How can a small protein cover a patch of oily side chains while accommodating the charged groups scattered among them? That is the problem posed by this largely helical site on a TorD family oxidoreductase/chaperone protein from Enterobacterales. All structures and effects described here come from computation, not from experiment.

Target sequence: MNEFSMVCRILGSLFQRAPEDQVVKPLFDMIANGSLKTAWPLEQDELWERMQPLADISALDQDYQALFNPADPAVPFRAVEYDVQPESAIREFLVERGMPMTSEAPMDTFGGLLLSASWLEDQAAEDEVDAQIQFFECFILPWSSTFLGKVEAHAKTSFYRNLAIMTREALAELYQDLSEDLTNAE

Starting binder, a 68-residue miniprotein: MSIDADEFYERFEKAYEEIKNSGGSPKEKVLKFLEILLYVIFFSDFVDSDERDRLIEFLEELFEMIER

Predicted starting complex, target first:
């Protein structure tokens, strides 16, 4: 997994999973102890420092549940809520690229799209840069700035407010890198 | 898609040996752990609850090894 994939997968996991989900406990521990900041490939140390928990995991989970509760979210977190491409277009794109999936879980959640971008990057196909640019332009970038702006405005913790800022900066950097790679690859 | 529990354990055993053999660089150990953690996060919903609990226990073992 390269730096692009790692950035997408970490940020995607933080949006897709509630803080009290046991599978992400080590990720939150690494944020809290500074290990994740040390391994992070982007120059965002100050944002990670603001995200080191000042509150317990329960307080972070309460903010997450207020933001992204499926029944009544403060911030809609599916692309369809922003009049982006239908979920079937996302599924078709990824299946065509060889992603093993069924039709069970939504593929158009913001976290889910970042996890899918990470998977796509790991496939290392010859046309990978073209495919990733299309994925960003069609499914992530049309709504990411609006979504992250809403997260920043509605977050009750420093953690989720700074996660939104971090993610906005990271997407701009990742997309710039893709655009440069396309130019160099012809 | 369903994922076989044997696939998860094979990945954990491989990660354990790689971390053990990496020579103890803190950054290298963290990056290897992140690869496994992020794999488990992505695919953990495709295994049953008993297998998921066992994978969480193995993640905790790997994390403690980084802290040594």
């Amino acid at each position: 997994m390269n730096e692009f994939s790692m950035v997408c997968r970490i940020l995607g996991s933080l949006f897709q999973r509630a803080p009290e989900d046991q599978v992400v406990k080590p990720l939150f521990d690494m944020i809290a102890n500074g290990s994740l900041k040390t391994a992070w490939p982007l120059e965002q140390d100050e944002l990670w420092e603001r995200m080191q928990p000042l509150a317990d995991i329960s307080a972070l989970d309460q903010d997450y549940q207020a933001l992204f509760n499926p029944a009544d979210p403060a911030v809609p977190f599916r692309a369809v809520e922003y009049d982006v491409q239908p979920e079937s277009a996302i599924r078709e794109f990824l299946v065509e690229r060889g992603m093993p999936m069924t039709s069970e879980a939504p593929m158009d959640t913001f976290g889910g799209l970042l996890l899918s971008a990470s998977w796509l990057e790991d496939q290392a196909a010859e046309d990978e840069v073209d495919a990733q640019i299309q994925f960003f332009e069609c499914f992530i970038l049309p709504w990411s700035s609006t979504f992250l702006g809403k997260v920043e405005a509605h977050a009750k913790t420093s953690f989720y407010r700074n996660l939104a800022i971090m993610t906005r900066e990271a997407l701009a950097e990742l997309y710039q890198d893709l655009s440069e790679d396309l130019t160099n690859a012809e | 898609m369903s994922i076989d529990a044997d696939e998860f354990y094979e990945r954990f055993e491989k990660a354990y040996e790689e971390i053990k053999n990496s020579g103890g660089s803190p950054k290298e150990k963290v990056l290897k752990f992140l690869e496994i953690l992020l794999y488990v996060i992505f695919f953990s919903d495709f295994v049953d609850s008993d297998e998921r609990d066992r994978l969480i226990e193995f993640l905790e073992e790997l994390f403690e090894m980084i802290e040594r």

The binder's second helix supplies most of the starting contacts, and its third helix lies alongside. Each variant changes the running best binder and is compared with it.

Problem: Does changing leucine 38 to valine and arginine 52 to methionine improve predicted binding?

Solution: No, predicted binding declines. In the second helix, Leu38 touches target Met1, Arg9 and Ile10, whereas the shorter valine reaches only Arg9. In the third, Met52 meets target Val23 but gives up a salt bridge to Asp21, along with an unfavourable approach to Arg17. Either change could be responsible, and neither is kept.

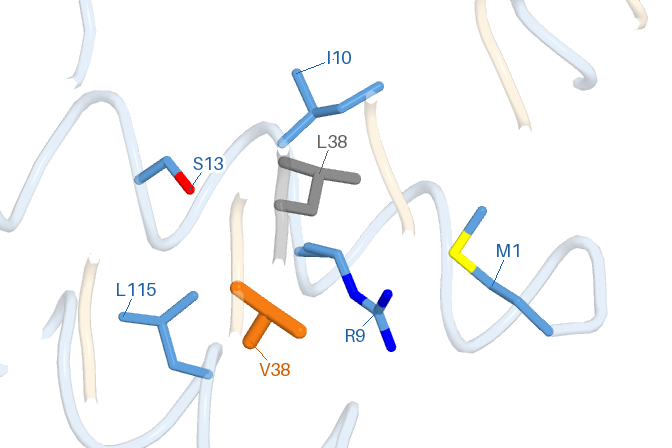
Leucine 38 to valine near target Met1, Arg9 and Ile10, with the old side chain gray, the new one orange and target residues blue. Each close-up shows one of several predicted models, with close polar atoms joined by dashes; the text goes by what most predictions agree on, which may be fewer bonds.

Problem: What is the outcome of valine 30 to isoleucine with phenylalanine 33 to tyrosine?

Solution: A predicted improvement. On the second helix, the longer Ile30 trades target Met30 for Ser35, while Tyr33 preserves the ring's contacts with Pro26 and Met30. Farther along, binder Phe42 gains target Arg9, and binder Phe46 gains Pro100 and Thr102, suggesting a better seated helix. The pair enters the running best.

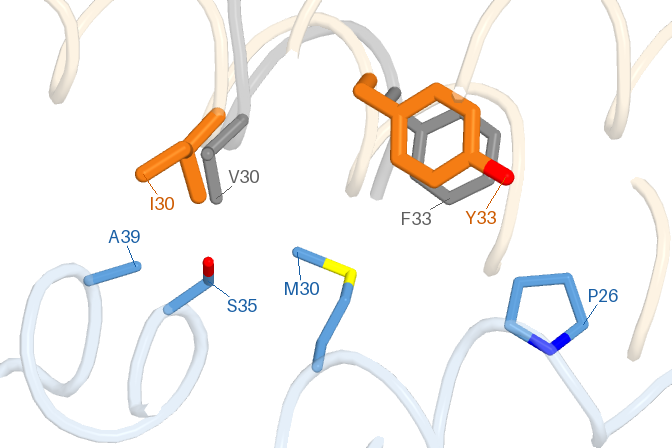
Valine 30 to isoleucine and phenylalanine 33 to tyrosine, with target Pro26, Met30, Ser35 and Ala39.

Problem: What verdict would you give leucine 34 to isoleucine, leucine 37 to valine and arginine 52 to glutamate?

Solution: Unfavourable; modelled binding goes down. Ile34 adds target Met6, but Val37 exchanges Leu27 for Met30, and binder Phe42 loses Arg9, Leu115 and Trp119. Glu52 also puts a negative charge beside target Asp21, where arginine makes a salt bridge. Repulsion and poorer packing may both contribute.

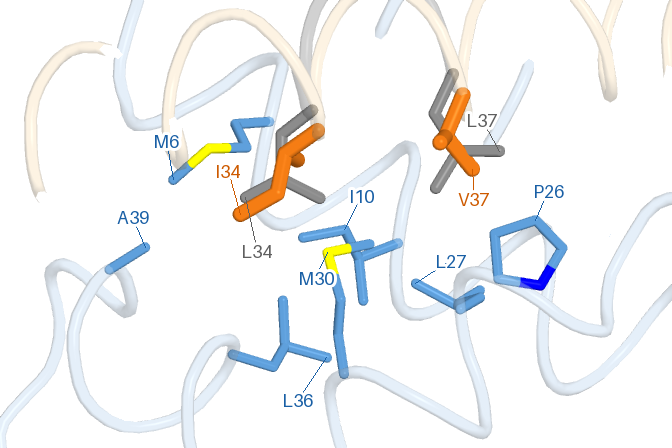
Leucine 34 to isoleucine and leucine 37 to valine, with target Met6, Pro26, Leu27, Met30 and Leu36.

Problem: Would you keep or drop leucine 34 to isoleucine with isoleucine 41 to aspartate?

Solution: Drop it; predicted binding suffers badly. Asp41, in the second helix, forms a hydrogen bond to target Ser13 and a salt bridge to Arg17, but abandons isoleucine's packing against Val23 and Val24. The binder shifts, taking Ile34 away from target Met30 and Leu36. The polar bonds probably cannot repay the lost nonpolar fit.

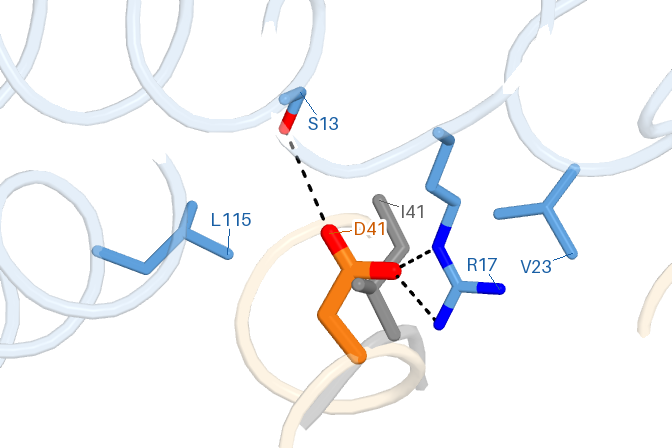
Isoleucine 41 to aspartate near target Ser13, Arg17 and Val23, with the old binder overlaid on the new pose.

Problem: Is predicted binding better with isoleucine 41 to valine, isoleucine 56 to leucine and phenylalanine 63 to methionine?

Solution: No, it is predicted to fall sharply. The pose moves, and Val41 leaves target Val23 and Val24 for Ser13, Gln16 and Arg17. The third helix loses its hold on target Gln22 and Val23 at position 56, and on Asp29 and Met30 at 63. Staying hydrophobic is apparently not enough.

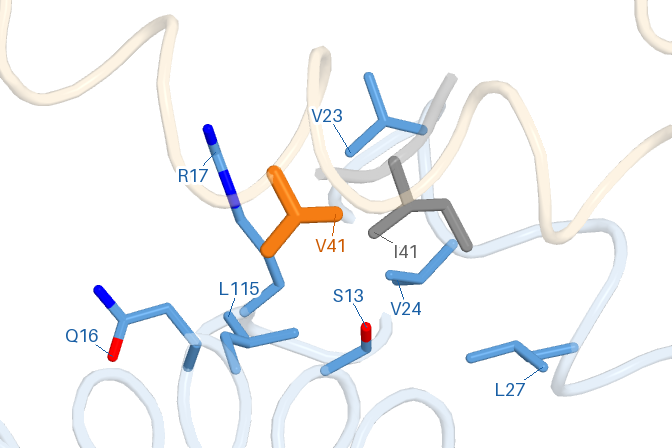
Isoleucine 41 to valine, with target Ser13, Gln16, Arg17, Val23 and Val24.

Problem: What comes of glutamate 35 to leucine, leucine 38 to tryptophan and phenylalanine 42 to leucine?

Solution: A reduction in computed binding. The binder adopts a different pose, in which Leu35 only grazes the target. Trp38 reaches target Trp119 but loses Met1 and Ile10, while Leu42 leaves Arg9, Leu115 and Trp119 for Pro100. Moving the aromatic bulk one turn along the helix may spoil the fit.

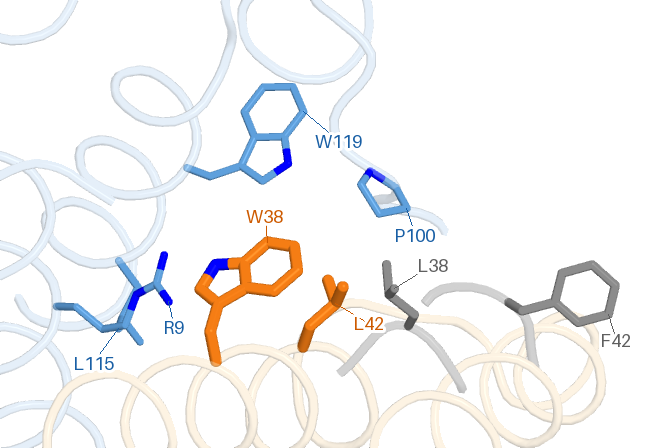
Leucine 38 to tryptophan and phenylalanine 42 to leucine near target Arg9, Pro100 and Trp119, with the old binder overlaid on the new pose.

Problem: How would you judge glutamate 35 to arginine with serine 44 to alanine?

Solution: Neutral; predicted binding is flat. Arg35 leans on target Met6, where glutamate only brushes Met1. Ala44 gives up a hydrogen bond to target Arg17 and rests on Val23. Small gains and losses seem to cancel, and the running best stays.

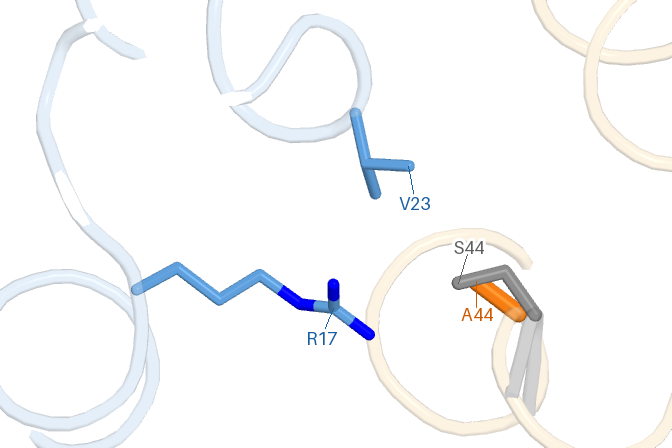
Serine 44 to alanine, with target Arg17 and Val23.

Problem: Would you keep leucine 34 to glutamine, leucine 38 to lysine and phenylalanine 46 to tryptophan?

Solution: Drop them; modelled binding is far weaker. In a shifted pose, Gln34 loses target Met30 and Leu36. Lys38 pairs with target Asp122 but sits near the like-charged Arg9 and loses Met1 and Ile10. Trp46 hardly reaches target Thr102 and misses Pro100. Polar groups probably suit the leucines' oily surroundings poorly.

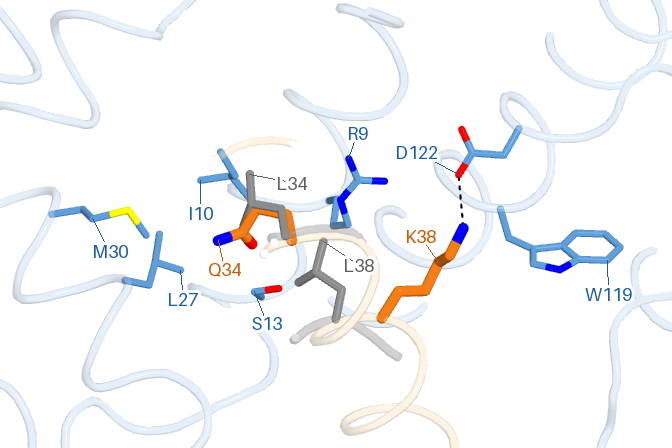
Leucine 34 to glutamine and leucine 38 to lysine near target Arg9, Ile10, Met30 and Asp122, with the old binder overlaid on the new pose.

Problem: Do methionine 1 to asparagine, valine 40 to phenylalanine and arginine 52 to valine improve on the running best?

Solution: Yes, predicted binding improves. The second helix's Phe40 settles against target Val23, which valine only skims. Val52 ends the repulsion with target Arg17, though the Asp21 salt bridge goes too, and the terminal Asn1 releases Pro100. Binder Glu60 gains a salt bridge to target Lys25. Fuller packing and less charge conflict are plausible causes, and all three changes are carried forward.

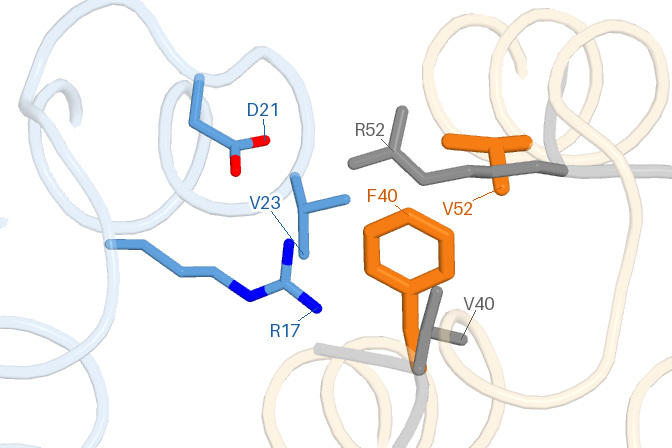
Arginine 52 to valine and valine 40 to phenylalanine, with target Arg17, Asp21 and Val23.

Problem: What is the outcome of phenylalanine 42 to methionine with serine 44 to alanine?

Solution: No meaningful shift in the prediction. Flexible Met42 retains target Trp119 and adds Arg9 and Leu115, while Ala44 touches Val23 as serine now does. The extra contacts bring no evident gain, so the running best stands.

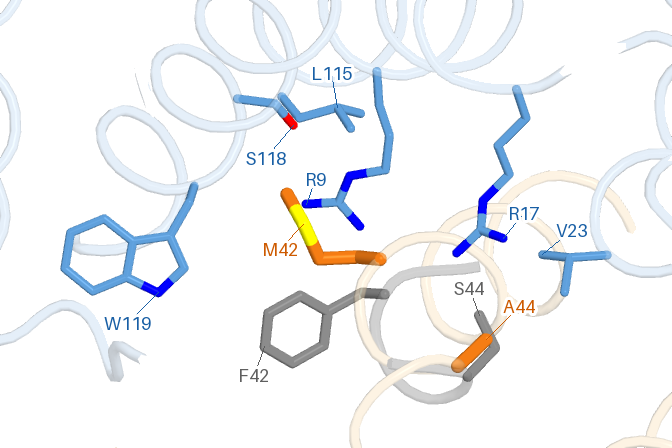
Phenylalanine 42 to methionine and serine 44 to alanine, with target Arg9, Val23, Leu115 and Trp119.

Problem: What verdict fits asparagine 1 to serine with isoleucine 41 to tryptophan?

Solution: Very unfavourable; predicted binding drops steeply. Neither residue at position 1 holds the target, which points toward Trp41. Its ring leaves target Ser13 and Val23 for Gln16, Met107, Gly112, Leu115 and Ser116. The binder shifts, and its Ile30 loses target Ser35 and Thr38. The ring seems too large for isoleucine's place.

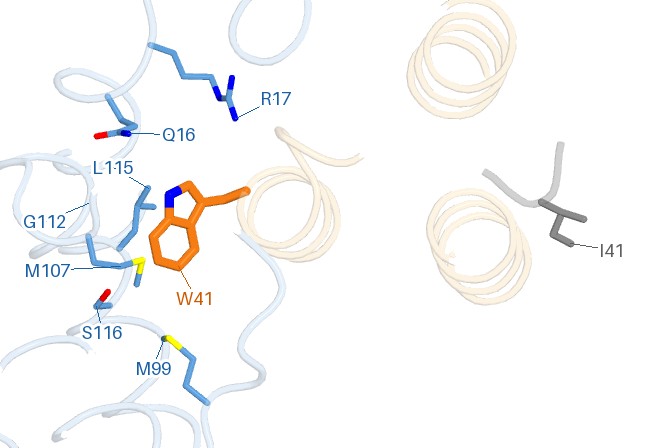
Isoleucine 41 to tryptophan near target Gln16, Met107, Gly112 and Leu115, with the old binder overlaid on the new pose.

Problem: Would you keep glutamate 10 to lysine, serine 44 to alanine and aspartate 50 to glutamate?

Solution: Either way; computed binding is about the same. Positions 10 and 50, in the first and third helices, have no lasting target contact before or after. Ala44 again sits on target Val23, suggesting that serine's hydroxyl is dispensable. The running best is unchanged.

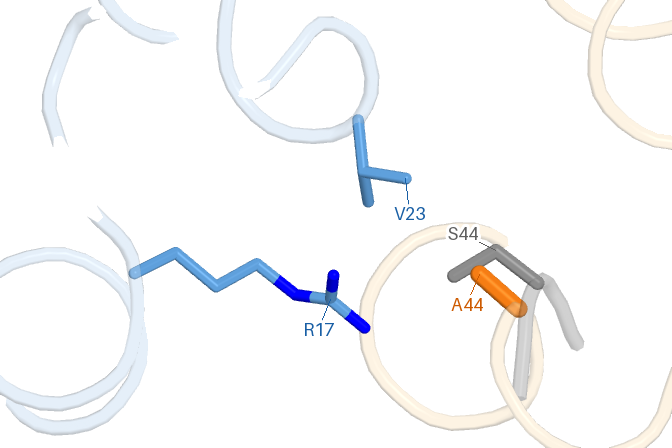
Serine 44 to alanine beside target Arg17 and Val23.

Problem: Does predicted binding improve with lysine 27 to tyrosine, isoleucine 41 to tyrosine and glutamate 67 to tyrosine?

Solution: No, the model shows a large decline. Tyr27 moves from target Thr38 to Ala39, and Tyr67 swaps a hydrogen bond with Asn33 for contact with Met30. Tyr41 leaves target Ser13 and Val23 for Gln16, Gly112 and Leu115 as the pose shifts. The resemblance to Trp41 makes this ring the likeliest cause.

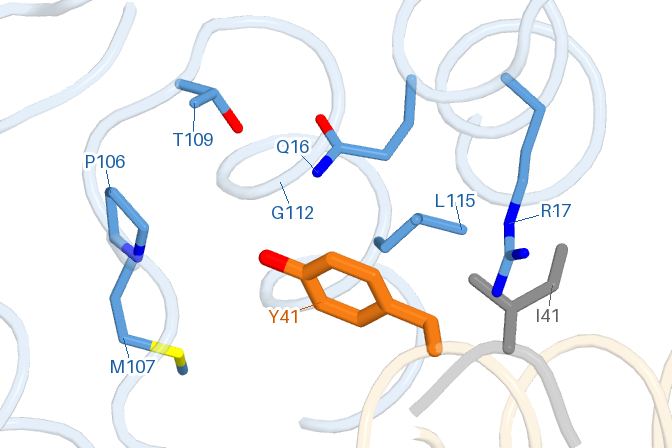
Isoleucine 41 to tyrosine near target Gln16, Gly112 and Leu115, with the old binder overlaid on the new pose.

Problem: What results from phenylalanine 42 to methionine with aspartate 53 to threonine?

Solution: Little change in predicted binding. Met42 again adds target Arg9 and Leu115 to Trp119, and position 53 in the third helix stays clear of the target. Methionine looks an equal substitute, but is not carried forward.

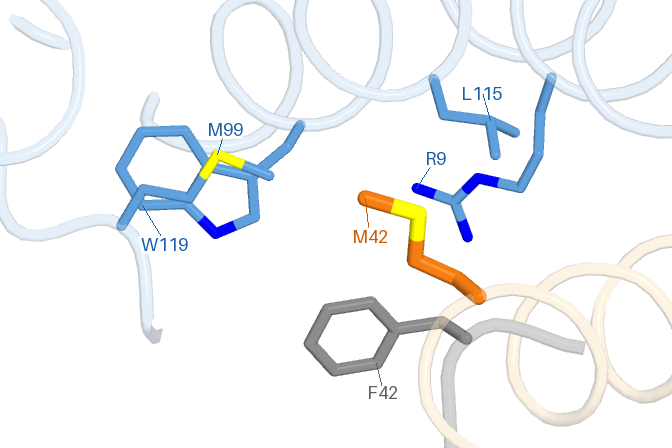
Phenylalanine 42 to methionine, with target Arg9, Met99, Leu115 and Trp119.

Problem: How would you rate tyrosine 9 to leucine with isoleucine 56 to valine?

Solution: Neutral; modelled binding holds level. Position 9 in the first helix makes no persistent target contact with either residue. Val56 trades target Gln22 for Pro26, so the smaller branched side chain still finds a partner. The running best remains.

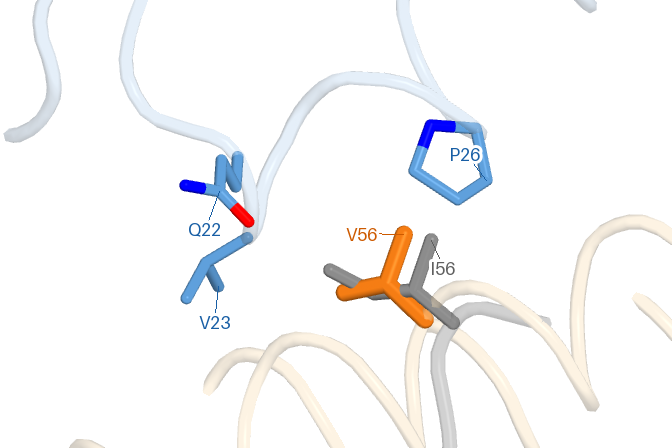
Isoleucine 56 to valine, with target Gln22, Val23 and Pro26.

Problem: Would you keep or drop asparagine 1 to phenylalanine, leucine 34 to tyrosine and glutamate 67 to asparagine?

Solution: Drop it; predicted binding suffers. Phe1 reaches target Pro100, Asn67 preserves the hydrogen bond to Asn33, and Tyr34 adds Ala39 to leucine's partners. These contacts do not explain the decline. Subtle displacement might, since binder Ile41 loses target Val23 and binder Glu60 nears the like-charged Asp29.

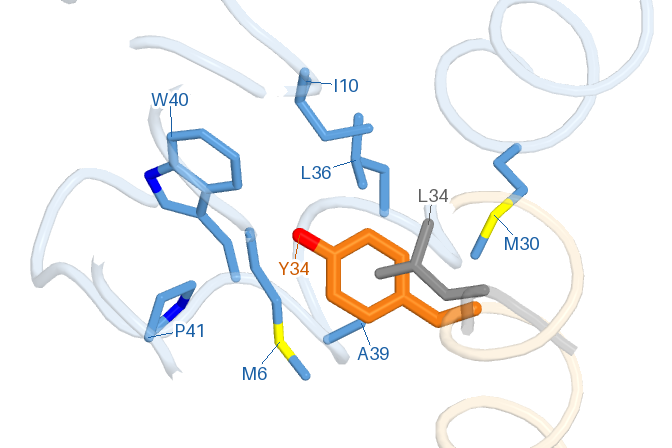
Leucine 34 to tyrosine, with target Met6, Ile10, Met30, Leu36 and Ala39.

The best design overall carries Asn1, Ile30, Tyr33, Phe40 and Val52. It is predicted to bind far better than the start, with a confidently modelled interface.

Final binder: NSIDADEFYERFEKAYEEIKNSGGSPKEKILKYLEILLYFIFFSDFVDSDEVDRLIEFLEELFEMIER

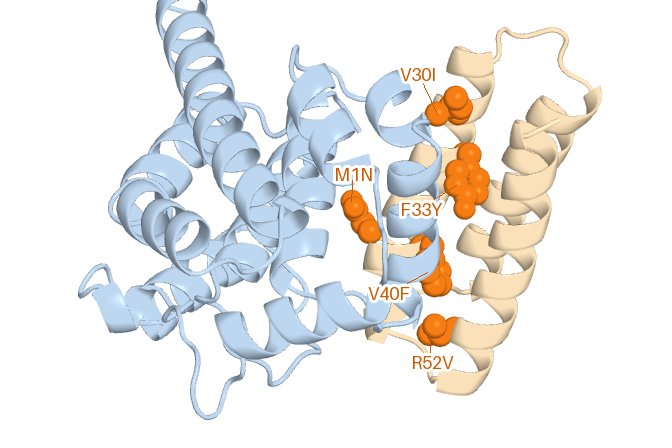
The final complex, with the target pale blue, the binder pale orange and side chains that differ from the start as orange spheres.

The predictions favor a second helix with closely fitted, medium-sized aliphatic side chains at its centre: Leu34 against target Met6, Ile10, Met30 and Leu36; Leu37 against Pro26 and Leu27; Leu38 against Met1, Met6, Arg9 and Ile10; and Ile41 against Ser13 and Val23. Every variant altering these positions fares worse, although always with other changes present.

Around this core, the models favor binder Ile30 by target Ser35 and Thr38, and rings at binder positions 33, 40, 46 and 63, meeting target Met30, Val23, Pro100 and Met30 respectively. Binder position 42 accepts phenylalanine or methionine against target Trp119, 44 serine or alanine, and 56 isoleucine or valine. Binder Asp45, Glu60 and Glu67 complement target Arg17, Lys25 and Asn33. The predictions argue against shortening the core side chains, replacing them with rings or polar groups, and placing like charges together, even when such changes bring new contacts.